Engineer: The target is a UPF0033 domain-containing protein, or one domain of it: MKVEVCEVGLGRYKLEILGLPCPYPTLYTIKTLEEIREGEVLEVIFDNQPSTKTIQEAVIKRGHEVLSVERLNEALWRIVIKKTSPRK
The starting binder is a nanobody: QVQLQESGGGLVQAGGSLRLSCAASGSISGFLFMGWYRQAPGKEREFVAAIFSSGITDYADSVKGRFTISRDNAKNTVYLQMNSLKPEDTAVYYCAVLDDGPPLDFYWGQGTQVTVSS

Computed backbone of the complex, before any changes:
């Protein structure tokens, strides 16, 4: 199992969450978004199928933007999220 | 602090049905996720079913068509209707929630035993 975050460009980060069950991919995605700045972009790569729905729901509810959702192969998905300011 | 109370477990014959309940109480901000997991002796805890705050549901392949998750938002309670039970469904069933926070926290119940005899 693997949870790693790294900067892959100016204001762009990649988070890999592998071998963890629901809801951990969603949890780590939210925690990582808390550590980056408004306007920055987070790519989330994960291998847990239910998290394709839960990540989107959670980040949209927090006011972030989902830029893309993509299946990379039979085992992996990628969601790209732009951090926006928490309202209120 | 979120407290989870599971109920509804027991002994049932193969082909039978059970309904599990999990009531959440305490300082609750809102749930992103409420779900059920199970752990059979000598095995790792595995995902069974989930319902998300939007109403979206998901199920493990092994239970699709037999189990149904539902939620009573007024009571902060989630239910698992288990039909056509098989001996391989025998496990301790755990309720889990992801509370939206702050803080964003994951909580587990203490589990309820389900035993399916052949």
């Amino acid at each position: 199992m693997k949870v790693e975050v790294c900067e892959v460009g100016l204001g762009r980060y990649k988070l890999e969450i592998l071998g963890l069950p629901c809801p951990y991919p969603t949890l780590y995605t939210i925690k990582t978004l808390e550590e980056i700045r408004e306007g920055e972009v987070l790519e989330v790569i994960f291998d847990n199928q239910p998290s394709t729905k839960t990540i989107q729901e959670a980040v949209i509810k927090r006011g972030h933007e989902v830029l893309s959702v993509e299946r990379l192969n039979e085992a992996l998905w990628r969601i790209v999220i732009k951090k926006t300011s928490p309202r209120k | 602090q979120v407290q989870l109370q599971e109920s509804g477990g027991g002994l049932v014959q193969a082909g039978g049905s059970l309904r599990l309940s999990c009531a959440a109480s305490g300082s609750i901000s809102g749930f992103l996720f409420m779900g059920w997991y199970r752990q059979a002796p000598g095995k790792e805890r595995e995902f069974v079913a989930a319902i998300f705050s939007s109403g979206i549901t998901d199920y493990a392949d092994s239970v699709k068509g037999r189990f149904t998750i539902s939620r009573d938002n007024a009571k902060n309670t989630v239910y698992l209707q288990m039909n056509s039970l098989k001996p391989e469904d025998t496990a301790v069933y755990y309720c889990a929630v992801l509370d939206d926070g702050p803080p964003l926290d994951f909580y587990w119940g203490q589990g309820t035993q389900v035993t399916v005899s052949s």
What does the site look like?

Analyst: It spans a target loop, Pro21 to Pro23, and helical stretches from Tyr24 to Glu34 and Pro50 to Arg62, mixing hydrophobic and charged side chains. Numbering is sequential along each chain, with no antibody scheme. The structures and binding outcomes here are computed, not measured.

Engineer: In the binder's CDR3, Phe106 rests on target Pro23. Could Phe106Tyr weaken the interaction?

Analyst: Yes, it is predicted to, and the starting design remains the current lead. No reliable binding pose emerges, so the cause is uncertain, but the added hydroxyl may fit poorly there.

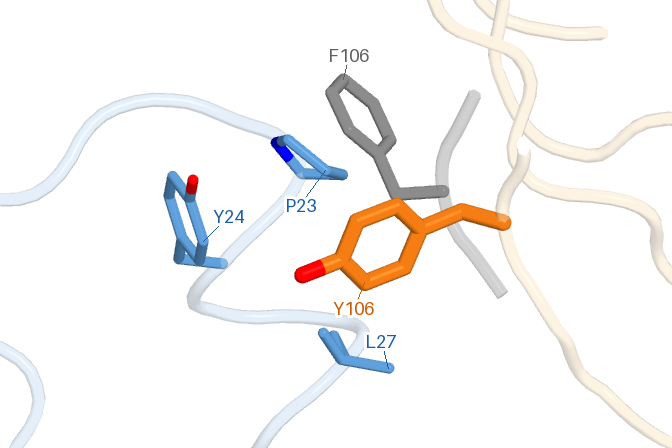
Phe106Tyr near Pro23, Tyr24 and Leu27, with the old side chain gray, the new one orange and target residues blue. Throughout, dashed lines are the polar contacts of just the one model drawn; the text follows the consensus of the predictions, so the two can differ.

Engineer: Leu104, also in CDR3, lies against target Leu27, Ile30 and Lys31. How would you characterise Leu104Arg?

Analyst: Predicted binding is badly impaired, with no dependable pose. Arginine probably brings an unwelcome charge to a greasy patch beside a lysine.

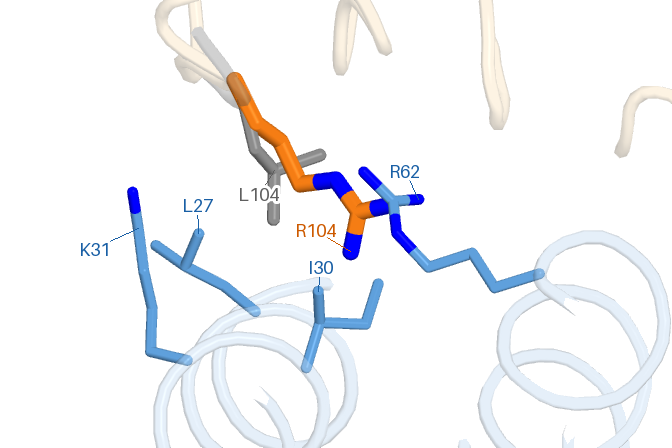
Leu104Arg, overlaid on the earlier pose, with target Leu27, Ile30 and Lys31.

Engineer: In CDR2, Phe52 touches target Cys22 and Thr54, Thr57 has no steady partner, and Asp58 meets target Pro50. Would Phe52Tyr, Thr57His and Asp58Tyr together be a step backward?

Analyst: More like standing still, by prediction, so they are not kept. Tyr52 retains Thr54 but loses Cys22, His57 finds no lasting contact, and Tyr58 still meets Pro50. The similar contacts may explain the similar outcome.

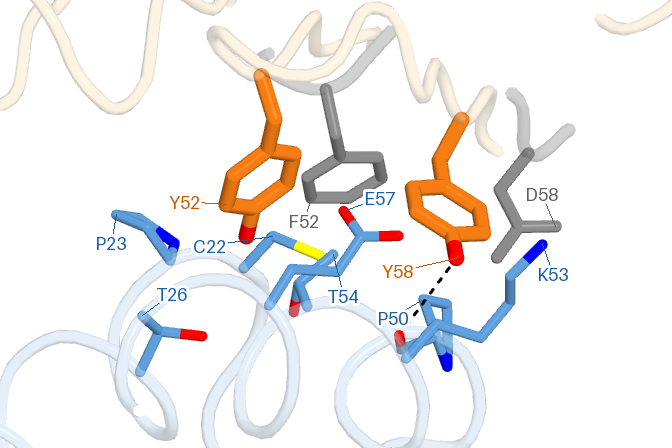
Phe52Tyr and Asp58Tyr with target Cys22, Pro50 and Thr54.

Engineer: Phe33 in CDR1 covers target Cys22 and Pro23. Imagine changing only that, with Phe33Arg. How would affinity compare?

Analyst: Expected affinity is much lower, and the binder cannot be placed with confidence. A long, charged side chain seems ill suited to this nonpolar stretch of loop.

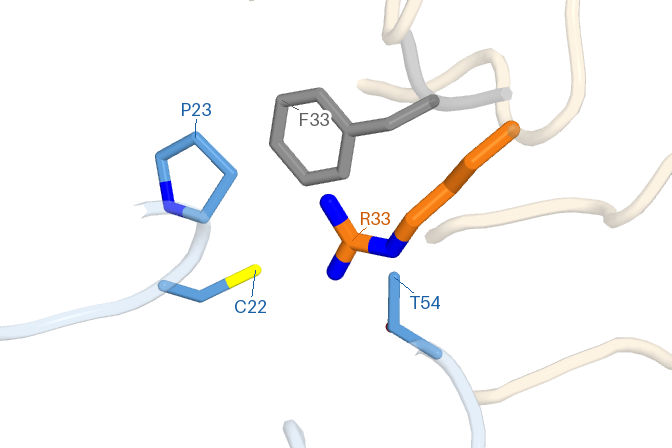
Phe33Arg with target Cys22, Pro23 and Thr54.

Engineer: Besides Phe33 on that loop, binder Ser53 grazes target Lys61, and Leu98 sits on Pro23. Could Phe33Leu, Ser53Asn and Leu98Gly weaken binding?

Analyst: Yes, the prediction is a severe weakening, without a trustworthy pose. Glycine removes a packing side chain and may loosen CDR3, though no single mutation can be blamed.

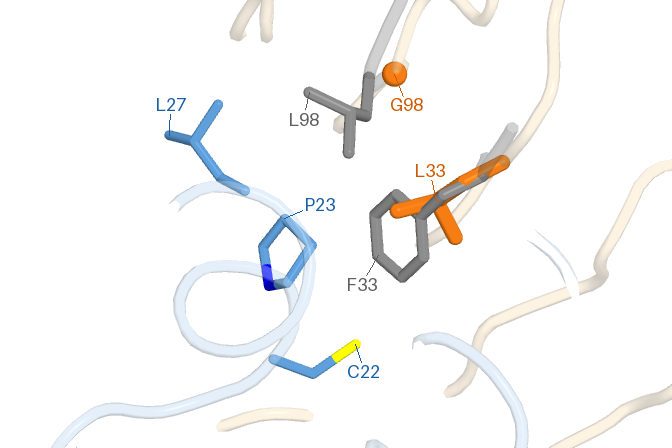
Phe33Leu and Leu98Gly, overlaid on the earlier pose, with target Cys22, Pro23 and Leu27.

Engineer: Binder Ser54 hydrogen-bonds to target Glu57, and Thr57 has no regular contact. Asp100 holds target Arg62 through a salt bridge and a backbone hydrogen bond. What is the outcome of Ser54Tyr, Thr57Tyr and Asp100Trp?

Analyst: Modelled binding is greatly impaired, and no convincing pose appears. Tryptophan cannot form the salt bridge, and three new aromatics may crowd this polar edge, but their effects cannot be separated.

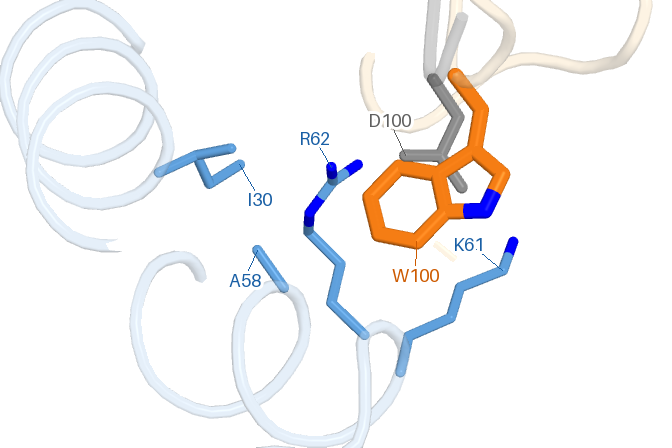
Asp100Trp with target Ala58, Lys61 and Arg62.

Engineer: Back to Phe33, over target Cys22 and Pro23. Would Phe33Ser be a step backward?

Analyst: No, it is a predicted step forward, and this design becomes the current lead. Ser33 touches only Pro23, while binder Leu98 gains contact with target Leu27. A smaller residue may let its neighbours settle closer to the target.

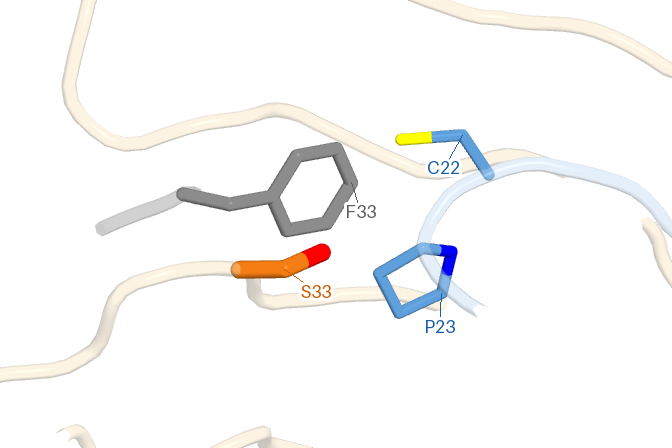
Phe33Ser with target Cys22 and Pro23.

Engineer: Now binder Leu32 brushes target Thr26 and Ala58, Ser33 meets Pro23, and Phe52 lies across Cys22, Pro23, Thr26 and Thr54. How would a version with Leu32Phe, Ser33Gly and Phe52Leu compare?

Analyst: Its computed affinity is far lower, with its placement unresolved. Leucine may not cover the broad surface that the Phe52 ring does, although either CDR1 mutation could contribute.

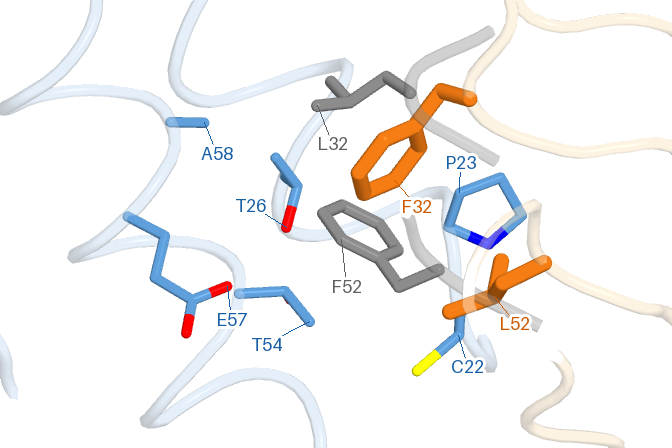
Phe52Leu and Leu32Phe with target Cys22, Pro23, Thr26, Thr54 and Ala58.

Engineer: Leu32 and Phe52 have those same contacts, and Ile56 in CDR2 leans on target Pro50, Lys53 and Thr54. Could Leu32Arg, Phe52Leu and Ile56Val weaken the interaction?

Analyst: Yes, they are expected to weaken it greatly, again leaving no reliable pose. Phe52Leu is common to this design and the previous one, which suggests the ring matters, but it is never changed alone.

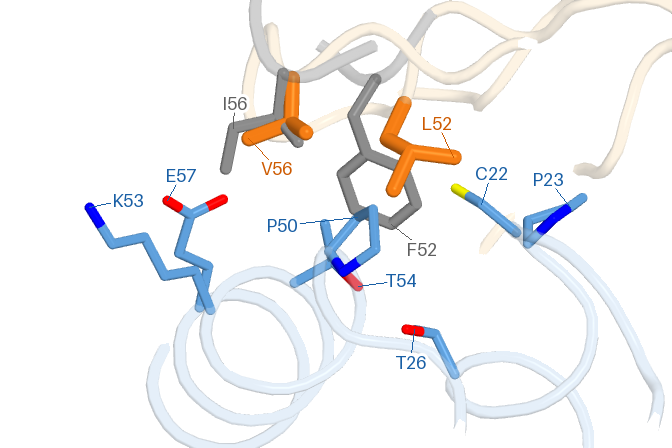
Phe52Leu and Ile56Val, overlaid on the earlier pose, with target Cys22, Pro23, Pro50, Lys53 and Thr54.

Engineer: In CDR3, Leu98 touches target Pro23 and Leu27, and Phe106 touches Pro23 and Tyr24. Leu104 contacts Leu27, Ile30 and Lys31, with a backbone hydrogen bond to that lysine. Characterise Leu98Phe, Leu104Phe and Phe106Glu together.

Analyst: Predicted binding improves, and all three join the current lead. Phe98 stacks against Pro23 and Tyr24. Phe104 keeps the packing, loses the hydrogen bond and reaches target Glu34. Glu106 both rests on Tyr24 and hydrogen-bonds to it.

Elsewhere, binder Leu32 settles onto target Thr26 and Leu27, and framework Phe47 onto Cys22. Binder Ser33 loosens from Pro23, and Asp58 loses a hydrogen bond to target Asn48. The larger rings plausibly cover the hydrophobic surface better while glutamate supplies a polar partner, but the credit belongs to the set.

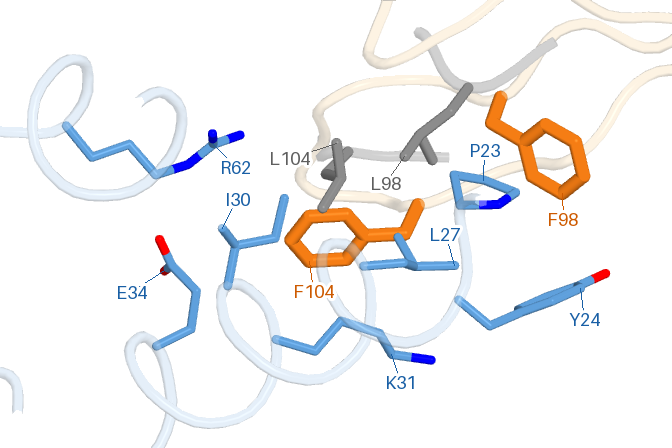
Leu104Phe and Leu98Phe with target Pro23, Tyr24, Leu27, Ile30, Lys31 and Glu34.

Engineer: Ser33 now only skims target Pro23. Would Ser33Tyr set the binder back?

Analyst: Yes, predicted binding worsens sharply, and no pose is convincing. There may be too little room for a ring.

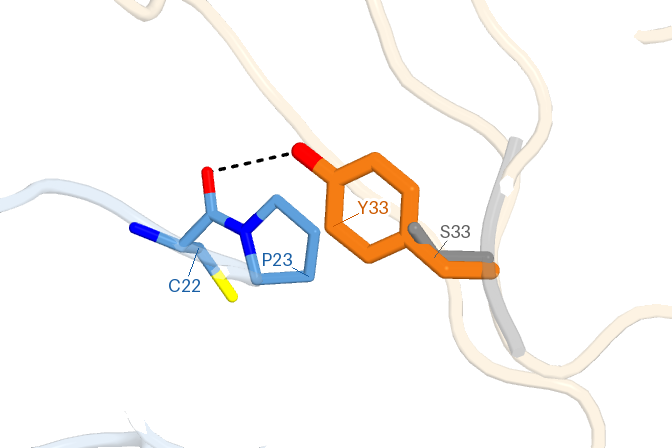
Ser33Tyr with target Cys22 and Pro23.

Engineer: From that same light contact with Pro23, imagine only Ser33Phe, restoring the original residue. How would affinity compare?

Analyst: Modelled affinity is much lower than the current lead's. Phe33 regains target Cys22 and Pro23, and binder Phe98 picks up Leu27, so the contacts do not explain the drop. Crowding is plausible, since serine is favored over phenylalanine in both backgrounds.

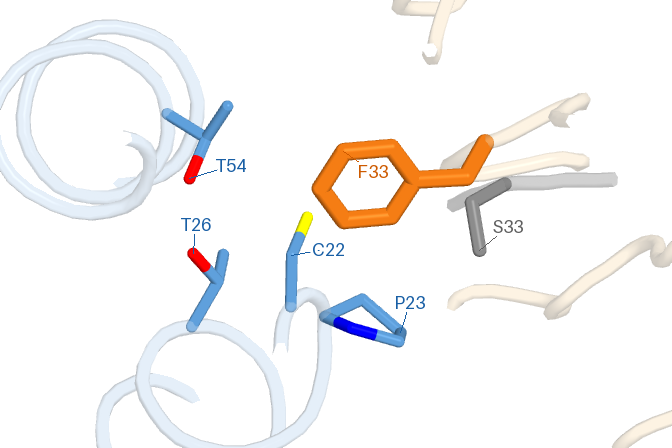
Ser33Phe with target Cys22, Pro23, Thr26 and Thr54.

Engineer: Binder Ile56 now rests against target Lys53 and Thr54. Could Ile56Thr weaken the interaction?

Analyst: Unlikely; it is predicted to strengthen it greatly, making this the current lead. Thr56 keeps Lys53, gives up Thr54 and hydrogen-bonds to target Glu57. Binder Ser53 also gains a hydrogen bond to target Lys61, while Asp100 loses a salt bridge to that lysine and Phe47 leaves Pro21. Threonine keeps a branched shape and adds a hydroxyl, which probably suits this charged helix face.

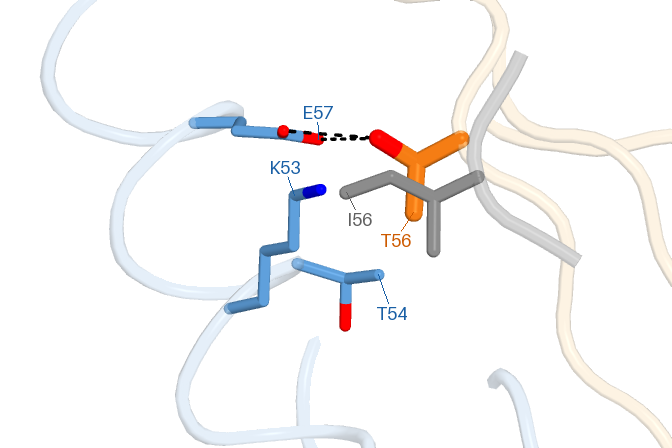
Ile56Thr with target Lys53, Thr54 and Glu57.

Engineer: Binder Glu106 packs against target Tyr24 and hydrogen-bonds to it. What is the outcome of Glu106Met?

Analyst: Computed binding is heavily impaired, with no secure pose. Methionine has similar length but lacks the carboxylate, so the hydrogen bond probably matters here. Tyrosine's earlier result suggests that not just any polar group will do.

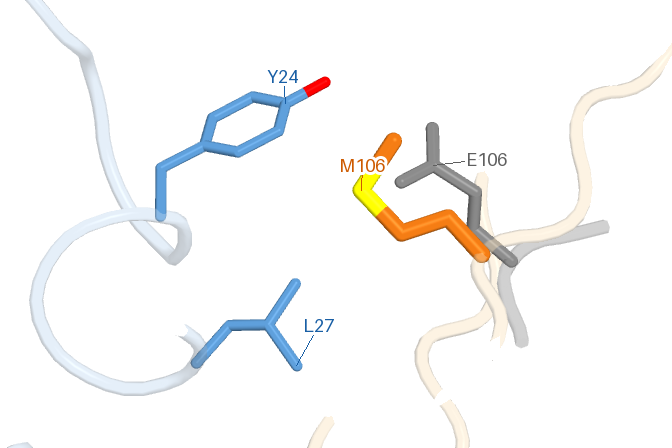
Glu106Met with target Tyr24 and Leu27.

Engineer: Binder Ser53 has its hydrogen bond to target Lys61. Would Ser53Lys be a step backward?

Analyst: Yes, a large one in the prediction. The new lysine puts its positive charge near Lys61, so repulsion likely replaces the hydrogen bond. Binder Leu32 trades target Ile30 for Pro23, and Thr56 loses target Lys53. New contacts from binder Phe47 to Pro21 and Asp58 to Cys22 apparently do not compensate.

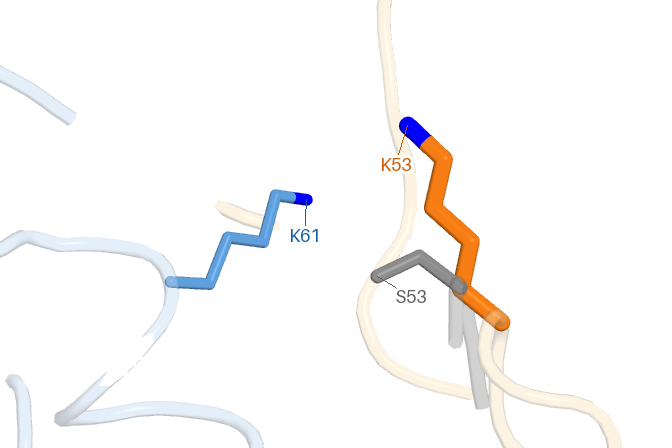
Ser53Lys with target Lys61.

Engineer: Binder Phe98 lies on target Pro23 and Tyr24. How would a version differing only by Phe98Leu compare?

Analyst: Expected affinity is far lower, and the pose is uncertain. Leucine serves in earlier designs, so the need for a ring seems to depend on context. With Phe106 replaced, Phe98 may have taken over the aromatic packing on these two target residues.

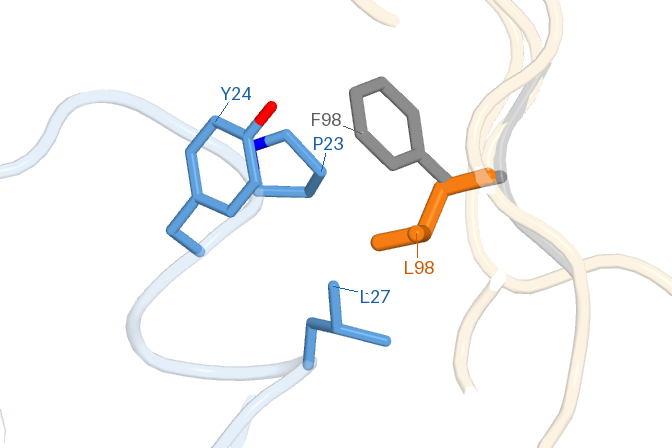
Phe98Leu, overlaid on the earlier pose, with target Pro23, Tyr24 and Leu27.

Engineer: Binder Phe52 spans target Cys22, Pro23, Thr26 and Thr54. Thr56 touches Lys53 and bonds to Glu57, and Phe104 covers Leu27, Ile30, Lys31 and Glu34. Could Phe52Tyr, Thr56Ser and Phe104Leu weaken binding?

Analyst: Yes, the predicted loss is large, with no credible pose. Each looks conservative, and Tyr52 and Leu104 both appear in earlier designs that hold a pose. Less packing at positions 56 and 104 could add up, but the cause is not isolated.

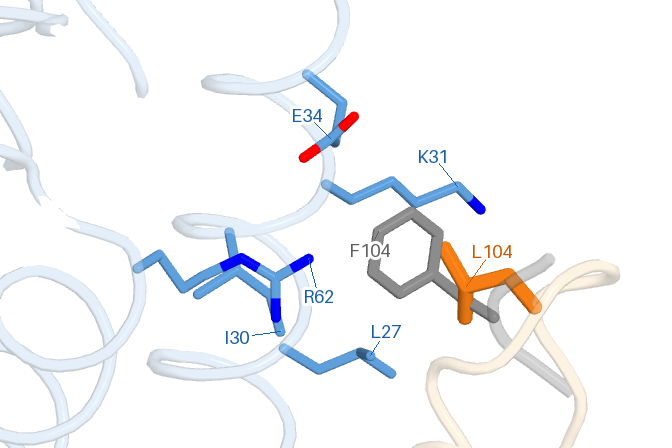
Phe104Leu, overlaid on the earlier pose, with target Leu27, Ile30, Lys31 and Glu34.

Engineer: Which design comes out best overall?

Analyst: The one carrying Phe33Ser, Ile56Thr, Leu98Phe, Leu104Phe and Phe106Glu. It is predicted to bind far better than the start, with a confidently modelled interface.
Its sequence is: QVQLQESGGGLVQAGGSLRLSCAASGSISGFLSMGWYRQAPGKEREFVAAIFSSGTTDYADSVKGRFTISRDNAKNTVYLQMNSLKPEDTAVYYCAVFDDGPPFDEYWGQGTQVTVSS

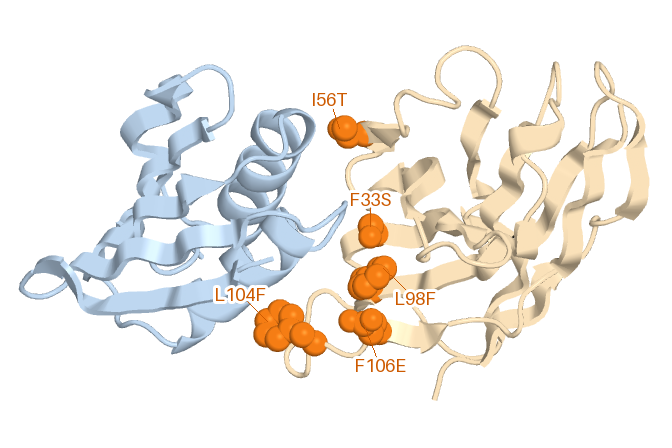
The final complex, with the target pale blue, the binder pale orange and side chains that differ from the start as orange spheres.

Engineer: So what does this target want from a binder?

Analyst: The predictions favor a hydrophobic centre bordered by well-matched polar groups. Binder Phe52 and Phe98 cover the target surface around Pro23, while Phe104 and Leu32 cover Leu27 and Ile30. The evidence for a ring is most direct at position 98. In the framework, Phe47 packs against target Cys22 and Tyr37 hydrogen-bonds to its backbone.

Around that centre, they favor small hydroxyl side chains in CDR2, with Ser54 and Thr56 bonding to target Glu57 and Ser53 to target Lys61. Binder Glu106 pairs with target Tyr24, and Asp100 keeps a backbone hydrogen bond to Arg62. Position 33 does best with a small serine, despite making fewer contacts.

The predictions argue against bulk at binder position 33, positive charge at 33, 53 or 104, and giving up the ring at 98 or the carboxylate at 106 once the two are in place together.